Researcher: A tryptophan in one of the target's helices marks the site for this nanobody. The target is shikimate kinase from Candidatus Gottesmanbacteria, possibly a single domain of it.

Target sequence: MNIILIGMRGSGKTTIGKMLAEKLNMGFIETDAIIEKKIGESIIDIIEKSGWQKFRKIEHCIIKEVSFLNNCIISTGGGVVLNNKNVKLLKNNGIIIWLDTDVNILINRIGNNYHRPFLTNKKTAKEDITEAYNNRIIFYKNASSVKIVNNDYPIATVNIIINLFLKLDPYVKFKN

Starting nanobody, numbered sequentially rather than by an antibody scheme: EVQLVESGGGLVQAGGSLRLSCVASGITLEDSAMAWYRQPPGNERDWVATILDTTIKYADSVKGRFTVSRDNAKNTLYLQMNSLEPEDTATYYCWDDGLQIWGQGTLVTVSS

Predicted structure:
Amino acid sequence: MNIILIGMRGSGKTTIGKMLAEKLNMGFIETDAIIEKKIGESIIDIIEKSGWQKFRKIEHCIIKEVSFLNNCIISTGGGVVLNNKNVKLLKNNGIIIWLDTDVNILINRIGNNYHRPFLTNKKTAKEDITEAYNNRIIFYKNASSVKIVNNDYPIATVNIIINLFLKLDPYVKFKN
Amino acid sequence: EVQLVESGGGLVQAGGSLRLSCVASGITLEDSAMAWYRQPPGNERDWVATILDTTIKYADSVKGRFTVSRDNAKNTLYLQMNSLEPEDTATYYCWDDGLQIWGQGTLVTVSS
């Protein structure tokens, strides 16, 4: 069974995902990194050159590929949940966990490494991130089985997720 | 090529009703995260409602008066607006979040 991490960019999906993979002895997959490697371009270049429609088609193809994996932590792009076909594919062999981080924390994390087109018509990255968060929160809520707040120490978040996952895997419970 | 085309706007008296339509081409609305927004004259665009699959959420200002529905066979999103108030006067837009595409808008004017 896979663990699927969804949430806004800057919510800690990569940090939490890598820590989970190490502690649970699972693979770690980052869908945006796979896209960039396969295309040979950054996500911002793909969108600027070919548009959002092309990027979403590529993204959906990658989601199809990774949904067949097993025993993986899959960190997804922030917009994966905007296509319900992606959500259905990921649920077939995984639990979807929403990492929810306060907008101010997202702004601080993204502001250091912002390299994507704005999602809104706002003038600053701060305003764009805030509006995008408010517009997308219901999609994360709808797609996920569990919401976990990731505002504090990563290890606290990781331990909560581990405890949840071990309750869902009966083979681990039987190996005392 | 993806297009969103709104229609059904017009002049209506307070307490009246209108139904707006958003016809999509180049995408399948059933699988898309879609929204209605409105821009009152001289103001910024406000969120009205969002739909993905069977999940629909409304802004507090329209809850109970407006209803979103989708006809998958016609690839059309609807906004049924009842009990209209002068404050509902705006240009109404259909929005695809994943593709970042707006429709052209349709004007709704509610007279007192």

What is the evidence based on?

Modeller: Every structure and outcome is computed, with nothing measured in an assay. Each mutant is compared with the template, the best design so far.

Researcher: What does aspartate 31 to tyrosine do, in the nanobody's CDR1?

Modeller: The modelled interaction gets much weaker. Asp31 makes a backbone hydrogen bond with target Asn84 and a salt bridge with target Lys85. Tyrosine trades the charge for a bulky ring, and no reliable pose emerges.

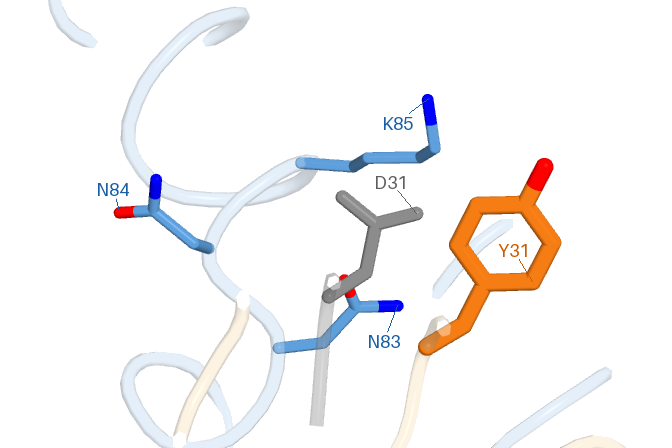
Aspartate 31 to tyrosine, with the old side chain gray, the new one orange and target Asn83, Asn84 and Lys85 blue. In every panel, a dashed line is a polar contact in that particular model; the text counts only contacts that most of the models share.

Researcher: And aspartate 97 to phenylalanine, in CDR3?

Modeller: That mutant is far less likely to bind, by the model. Asp97 rests against target Leu82 and pairs with target Arg136. Phenylalanine cannot form that pair and may crowd the spot, though the complex is too uncertain to tell.

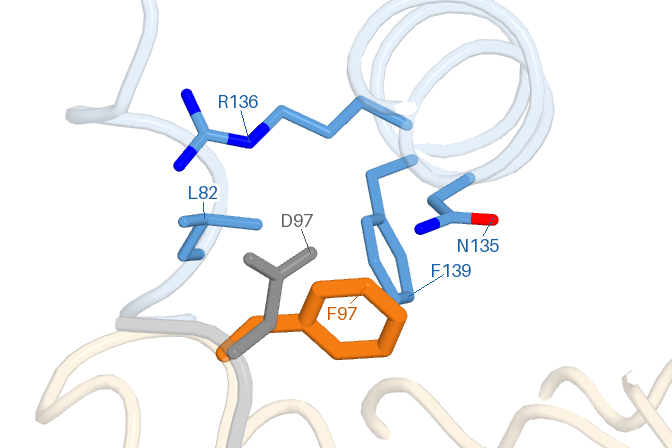
Aspartate 97 to phenylalanine, overlaid on the template's pose near target Leu82 and Arg136.

Researcher: What about alanine 33 to asparagine, aspartate 97 to glutamine and leucine 99 to isoleucine together?

Modeller: The predicted interaction weakens sharply, with no trustworthy placement. In the template, Ala33 hydrogen-bonds through its backbone to target Leu82 and nestles against it and target Phe139. A larger polar group may fit poorly there, but Asp97's charge and Leu99's shape change too, so no single edit can be blamed.

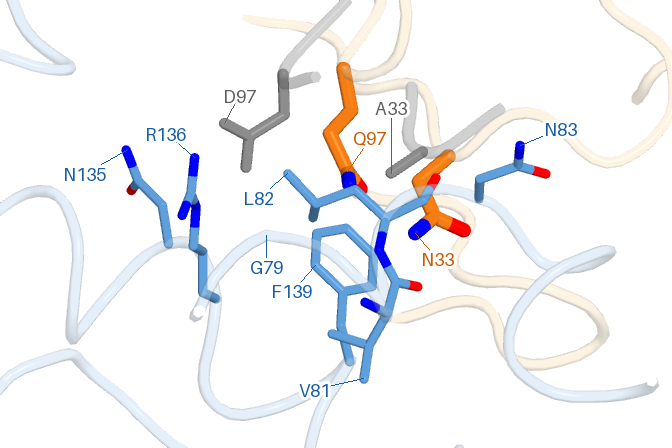
Aspartate 97 to glutamine and alanine 33 to asparagine, overlaid on the template's pose near target Leu82, Arg136 and Phe139.

Researcher: Serine 32 to threonine, aspartate 53 to asparagine and leucine 99 to tryptophan?

Modeller: Binding is predicted to be much less likely. In the template, Ser32 grazes target Leu82, Asp53 meets target Asn84, and Leu99 lies against target Gln53 and Arg56. Tryptophan adds the most bulk, but the mutant has no dependable pose and the cause stays open.

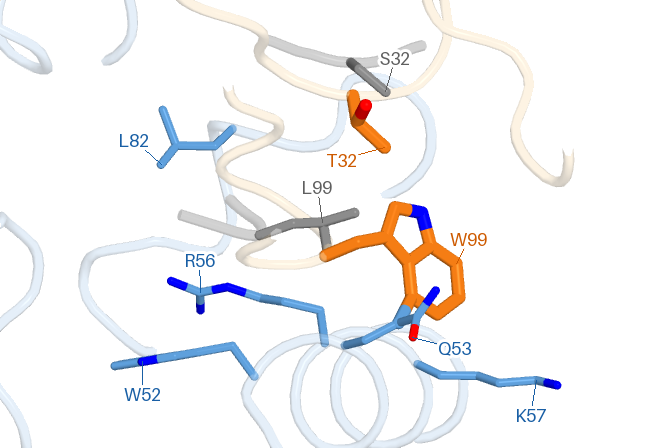
Leucine 99 to tryptophan and serine 32 to threonine, with target Gln53, Arg56 and Leu82.

Researcher: How does aspartate 31 to glutamine fare?

Modeller: The modelled interaction is far weaker, and the nanobody's position becomes uncertain. Glutamine is polar but cannot form a salt bridge with target Lys85, which suggests polarity alone is not enough.

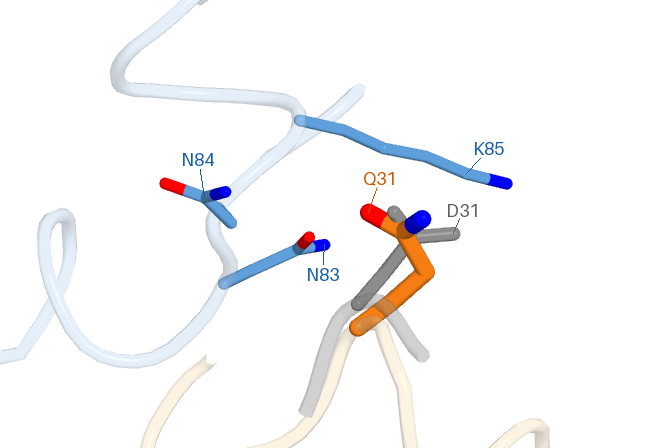
Aspartate 31 to glutamine, beside target Asn84 and Lys85.

Researcher: Leucine 99 to asparagine, in CDR3?

Modeller: The modelled interaction gets stronger, and this becomes the template. Asn99 keeps leucine's contact with target Gln53 and lets go of target Arg56, while the nanobody's Val2 gains a backbone hydrogen bond to that glutamine. This polar patch may suit an amide better than a hydrocarbon.

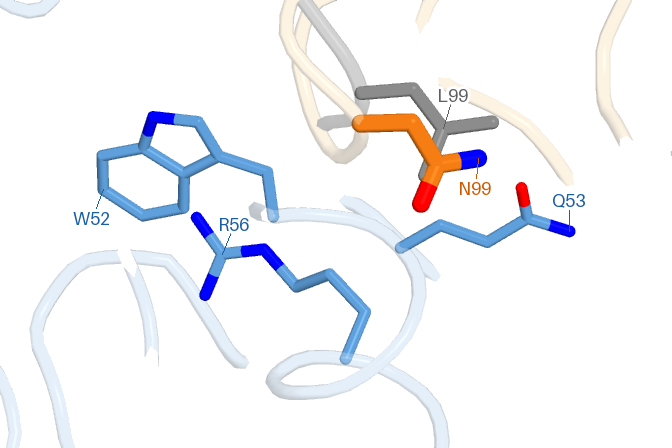
Leucine 99 to asparagine, with target Trp52, Gln53 and Arg56.

Researcher: Next door, glycine 98 to proline?

Modeller: It is more likely to bind, by the model, and the edit is kept. Proline preserves glycine's backbone hydrogen bond to target Arg56 and adds packing against that arginine and target Leu82. Its ring may also stiffen the loop.

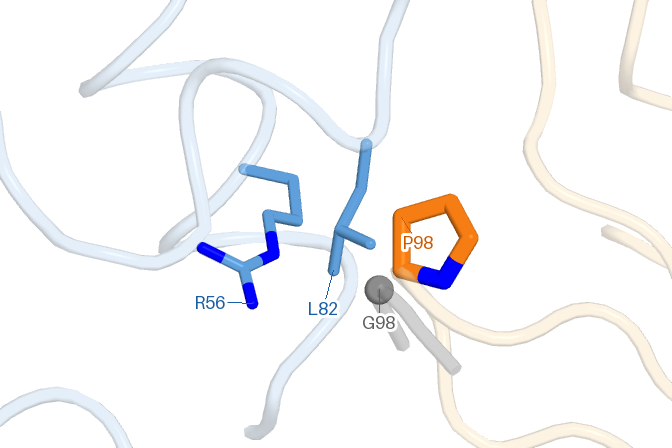
Glycine 98 to proline, with target Arg56 and Leu82.

Researcher: What happens with glutamine 100 to lysine?

Modeller: The predicted interaction weakens. Both side chains lie against target Trp52, but lysine brings a positive charge close to target Arg136, so repulsion is a plausible cause.

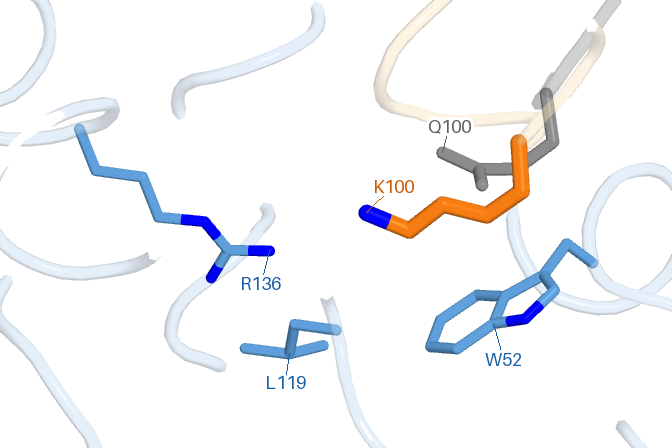
Glutamine 100 to lysine, with target Trp52, Leu119 and Arg136.

Researcher: And aspartate 53 to tyrosine, in CDR2?

Modeller: By the model, binding becomes less likely. Tyrosine touches target Asn84 just as aspartate does, so the contacts do not explain the drop.

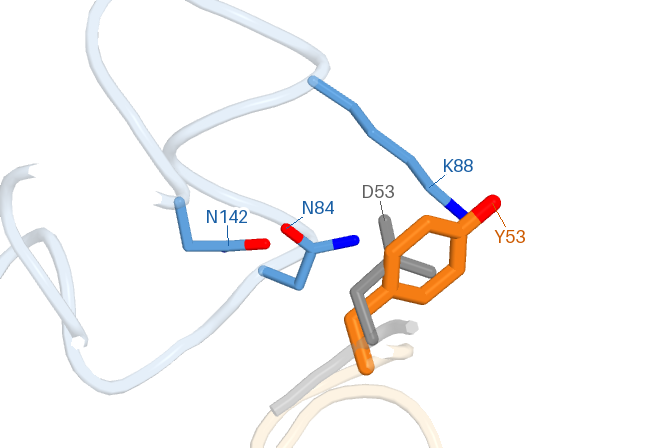
Aspartate 53 to tyrosine, with target Asn84, Lys88 and Asn142.

Researcher: Aspartate 97 to serine?

Modeller: The modelled interaction gets weaker. In this template Asp97 sits against target Leu82 without its earlier salt bridge, and the shorter serine hardly reaches the leucine. Given the phenylalanine result, aspartate's size, charge or both seem to matter.

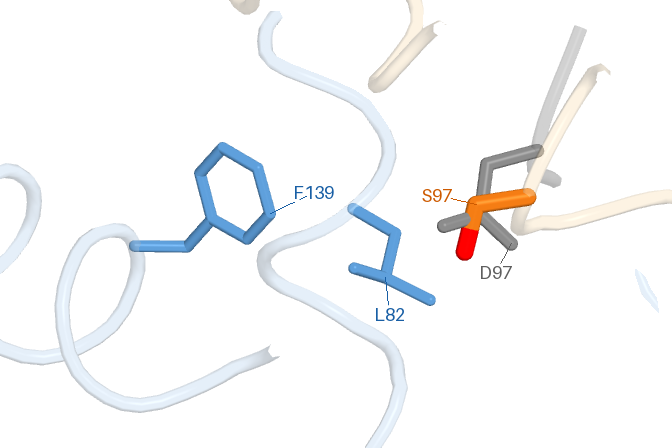
Aspartate 97 to serine, with target Leu82 and Phe139.

Researcher: What about aspartate 31 to glutamate?

Modeller: Predicted binding is weaker, although the contacts give no clear reason. Glu31 keeps the backbone bond to target Asn84 and forms a salt bridge with target Lys85, which the current template lacks. The nanobody's Tyr37 also gains a hydrogen bond to target Asn135, and Asp97 pairs with target Arg136 again. Extra polar contacts do not guarantee a better prediction.

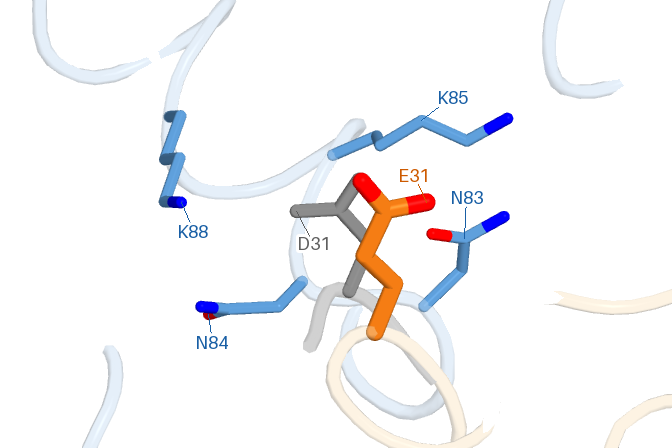
Aspartate 31 to glutamate, with target Asn84, Lys85 and Lys88.

Researcher: Take serine 32 to leucine, threonine 55 to serine and lysine 57 to aspartate together.

Modeller: The modelled interaction strengthens, and all three enter the template. Leu32 settles against target Asn83, whereas serine only brushed target Leu82. Ser55 stays on target Ile138 but loses threonine's hydrogen bond to target Asn142, and the nanobody's position 57 remains peripheral. Elsewhere, Asp31 gains packing against target Asn84, and Ile101 against target Gln53. The credit belongs to the set.

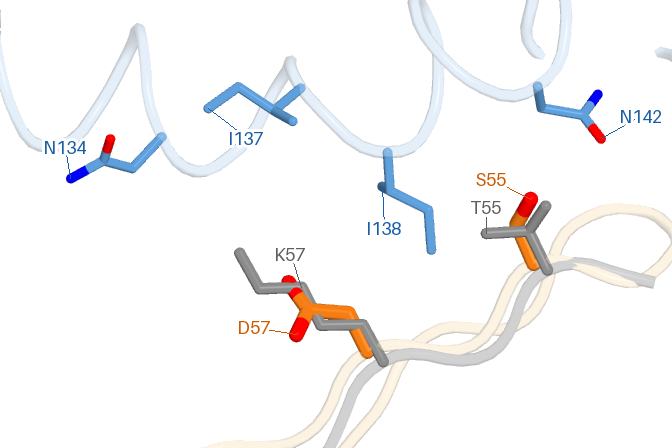
Threonine 55 to serine and lysine 57 to aspartate, with target Asn134, Ile138 and Asn142.

Researcher: Aspartate 31 to leucine?

Modeller: That is much less likely to bind, by the model. Leucine keeps the backbone bond to target Asn84 but loses the salt bridge that Asp31 now makes with target Lys88. The nanobody's Leu52 and Ile101 also lose contacts, and gains by Tyr37, Trp47 and Ser55 do not compensate. Every neutral replacement at 31 costs more than glutamate does, suggesting that charge matters most and length next.

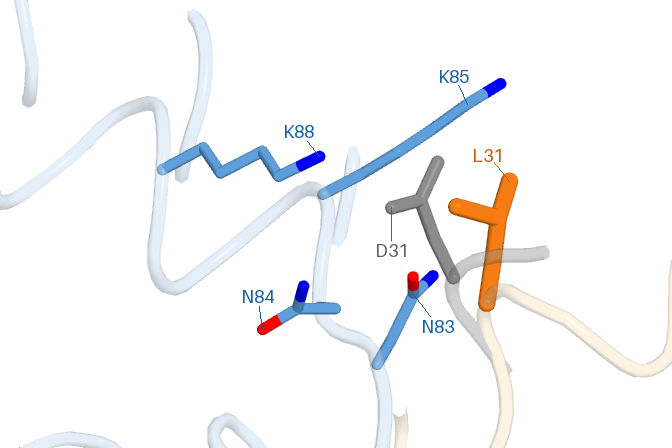
Aspartate 31 to leucine, with target Asn84, Lys85 and Lys88.

Researcher: Leucine 32 to aspartate, alanine 33 to valine and glutamine 100 to asparagine?

Modeller: The computed interaction is far weaker, with no convincing pose. The edits alter the side chains meeting target Asn83, Leu82, Phe139 and Trp52. Valine might crowd alanine's place, or asparagine fall short of the tryptophan, but their effects cannot be separated.

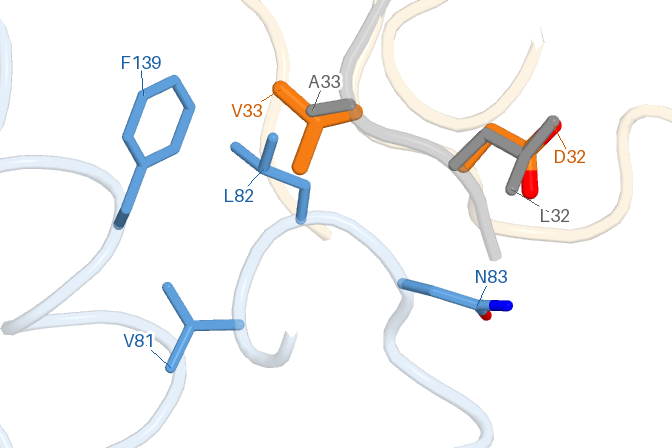
Alanine 33 to valine and leucine 32 to aspartate, overlaid on the template's pose near target Leu82, Asn83 and Phe139.

Researcher: How about asparagine 99 to histidine?

Modeller: Predicted binding stays about level, so the template keeps asparagine. Histidine holds the contact with target Gln53 and reaches target Arg56, while Ser55 gains a hydrogen bond to target Asn142. Either polar side chain seems acceptable.

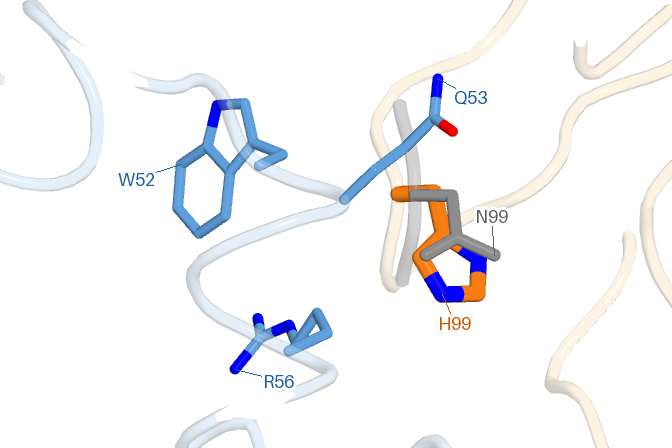
Asparagine 99 to histidine, with target Gln53 and Arg56.

Researcher: In CDR2, leucine 52 to threonine, aspartate 53 to tryptophan and serine 55 to leucine?

Modeller: The modelled interaction gets much weaker, and the placement is unreliable. Threonine shortens a side chain that covers target Phe139 and Asn142, while the other edits add bulk beside target Asn84 and Ile138. Any of them could contribute.

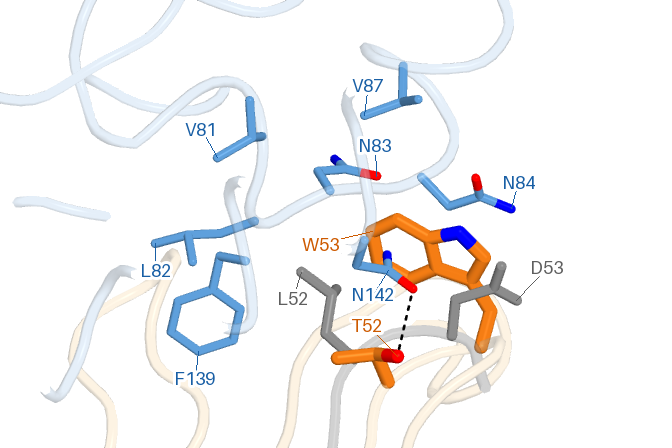
Aspartate 53 to tryptophan and leucine 52 to threonine, with target Asn84, Phe139 and Asn142.

Researcher: And serine 55 to alanine?

Modeller: The modelled interaction is essentially unchanged, and serine stays. Alanine keeps the contact with target Ile138 and also touches target Asn142, so the hydroxyl appears dispensable.

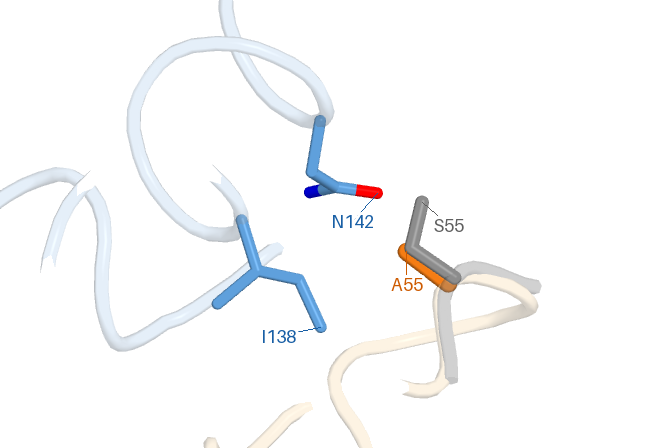
Serine 55 to alanine, with target Ile138 and Asn142.

Researcher: Which design comes out best overall?

Modeller: The one carrying serine 32 to leucine, threonine 55 to serine, lysine 57 to aspartate, glycine 98 to proline and leucine 99 to asparagine. Its interface is confidently modelled, and it is predicted to be far more likely to bind than the start.

Final sequence: EVQLVESGGGLVQAGGSLRLSCVASGITLEDLAMAWYRQPPGNERDWVATILDTSIDYADSVKGRFTVSRDNAKNTLYLQMNSLEPEDTATYYCWDDPNQIWGQGTLVTVSS

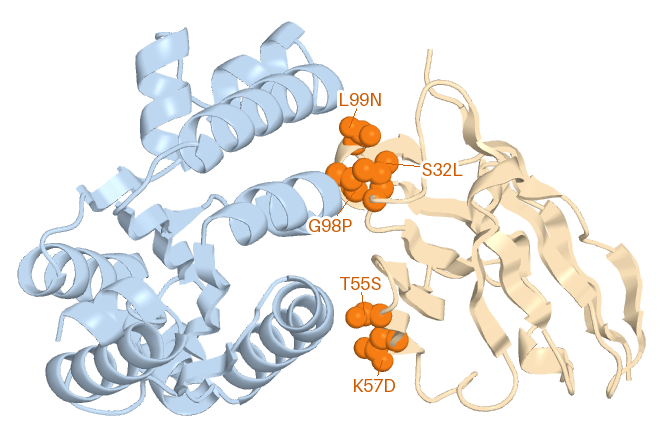
The final complex, with the target pale blue, the nanobody pale orange and side chains that differ from the start as orange spheres.

Researcher: So what does this target want from a binder?

Modeller: The predictions favor a short acid at nanobody position 31, near target Lys85 and Lys88, with backbone bonds from positions 31 and 33 to target Asn84 and Leu82. Ala33, Thr50 and Leu52 cover the hydrophobic patch around target Phe139, although their individual roles are untested, as is that of Leu32. Position 55 accepts a small serine or alanine.

In CDR3, they favor aspartate at 97 against target Leu82, proline at 98 against target Arg56, asparagine or histidine at 99 beside target Gln53, and glutamine at 100 on target Trp52. They argue against neutralizing or lengthening Asp31, putting aromatic rings in place of Asp53 or Asp97, shrinking Asp97 to serine, and bringing a positive charge near target Arg136.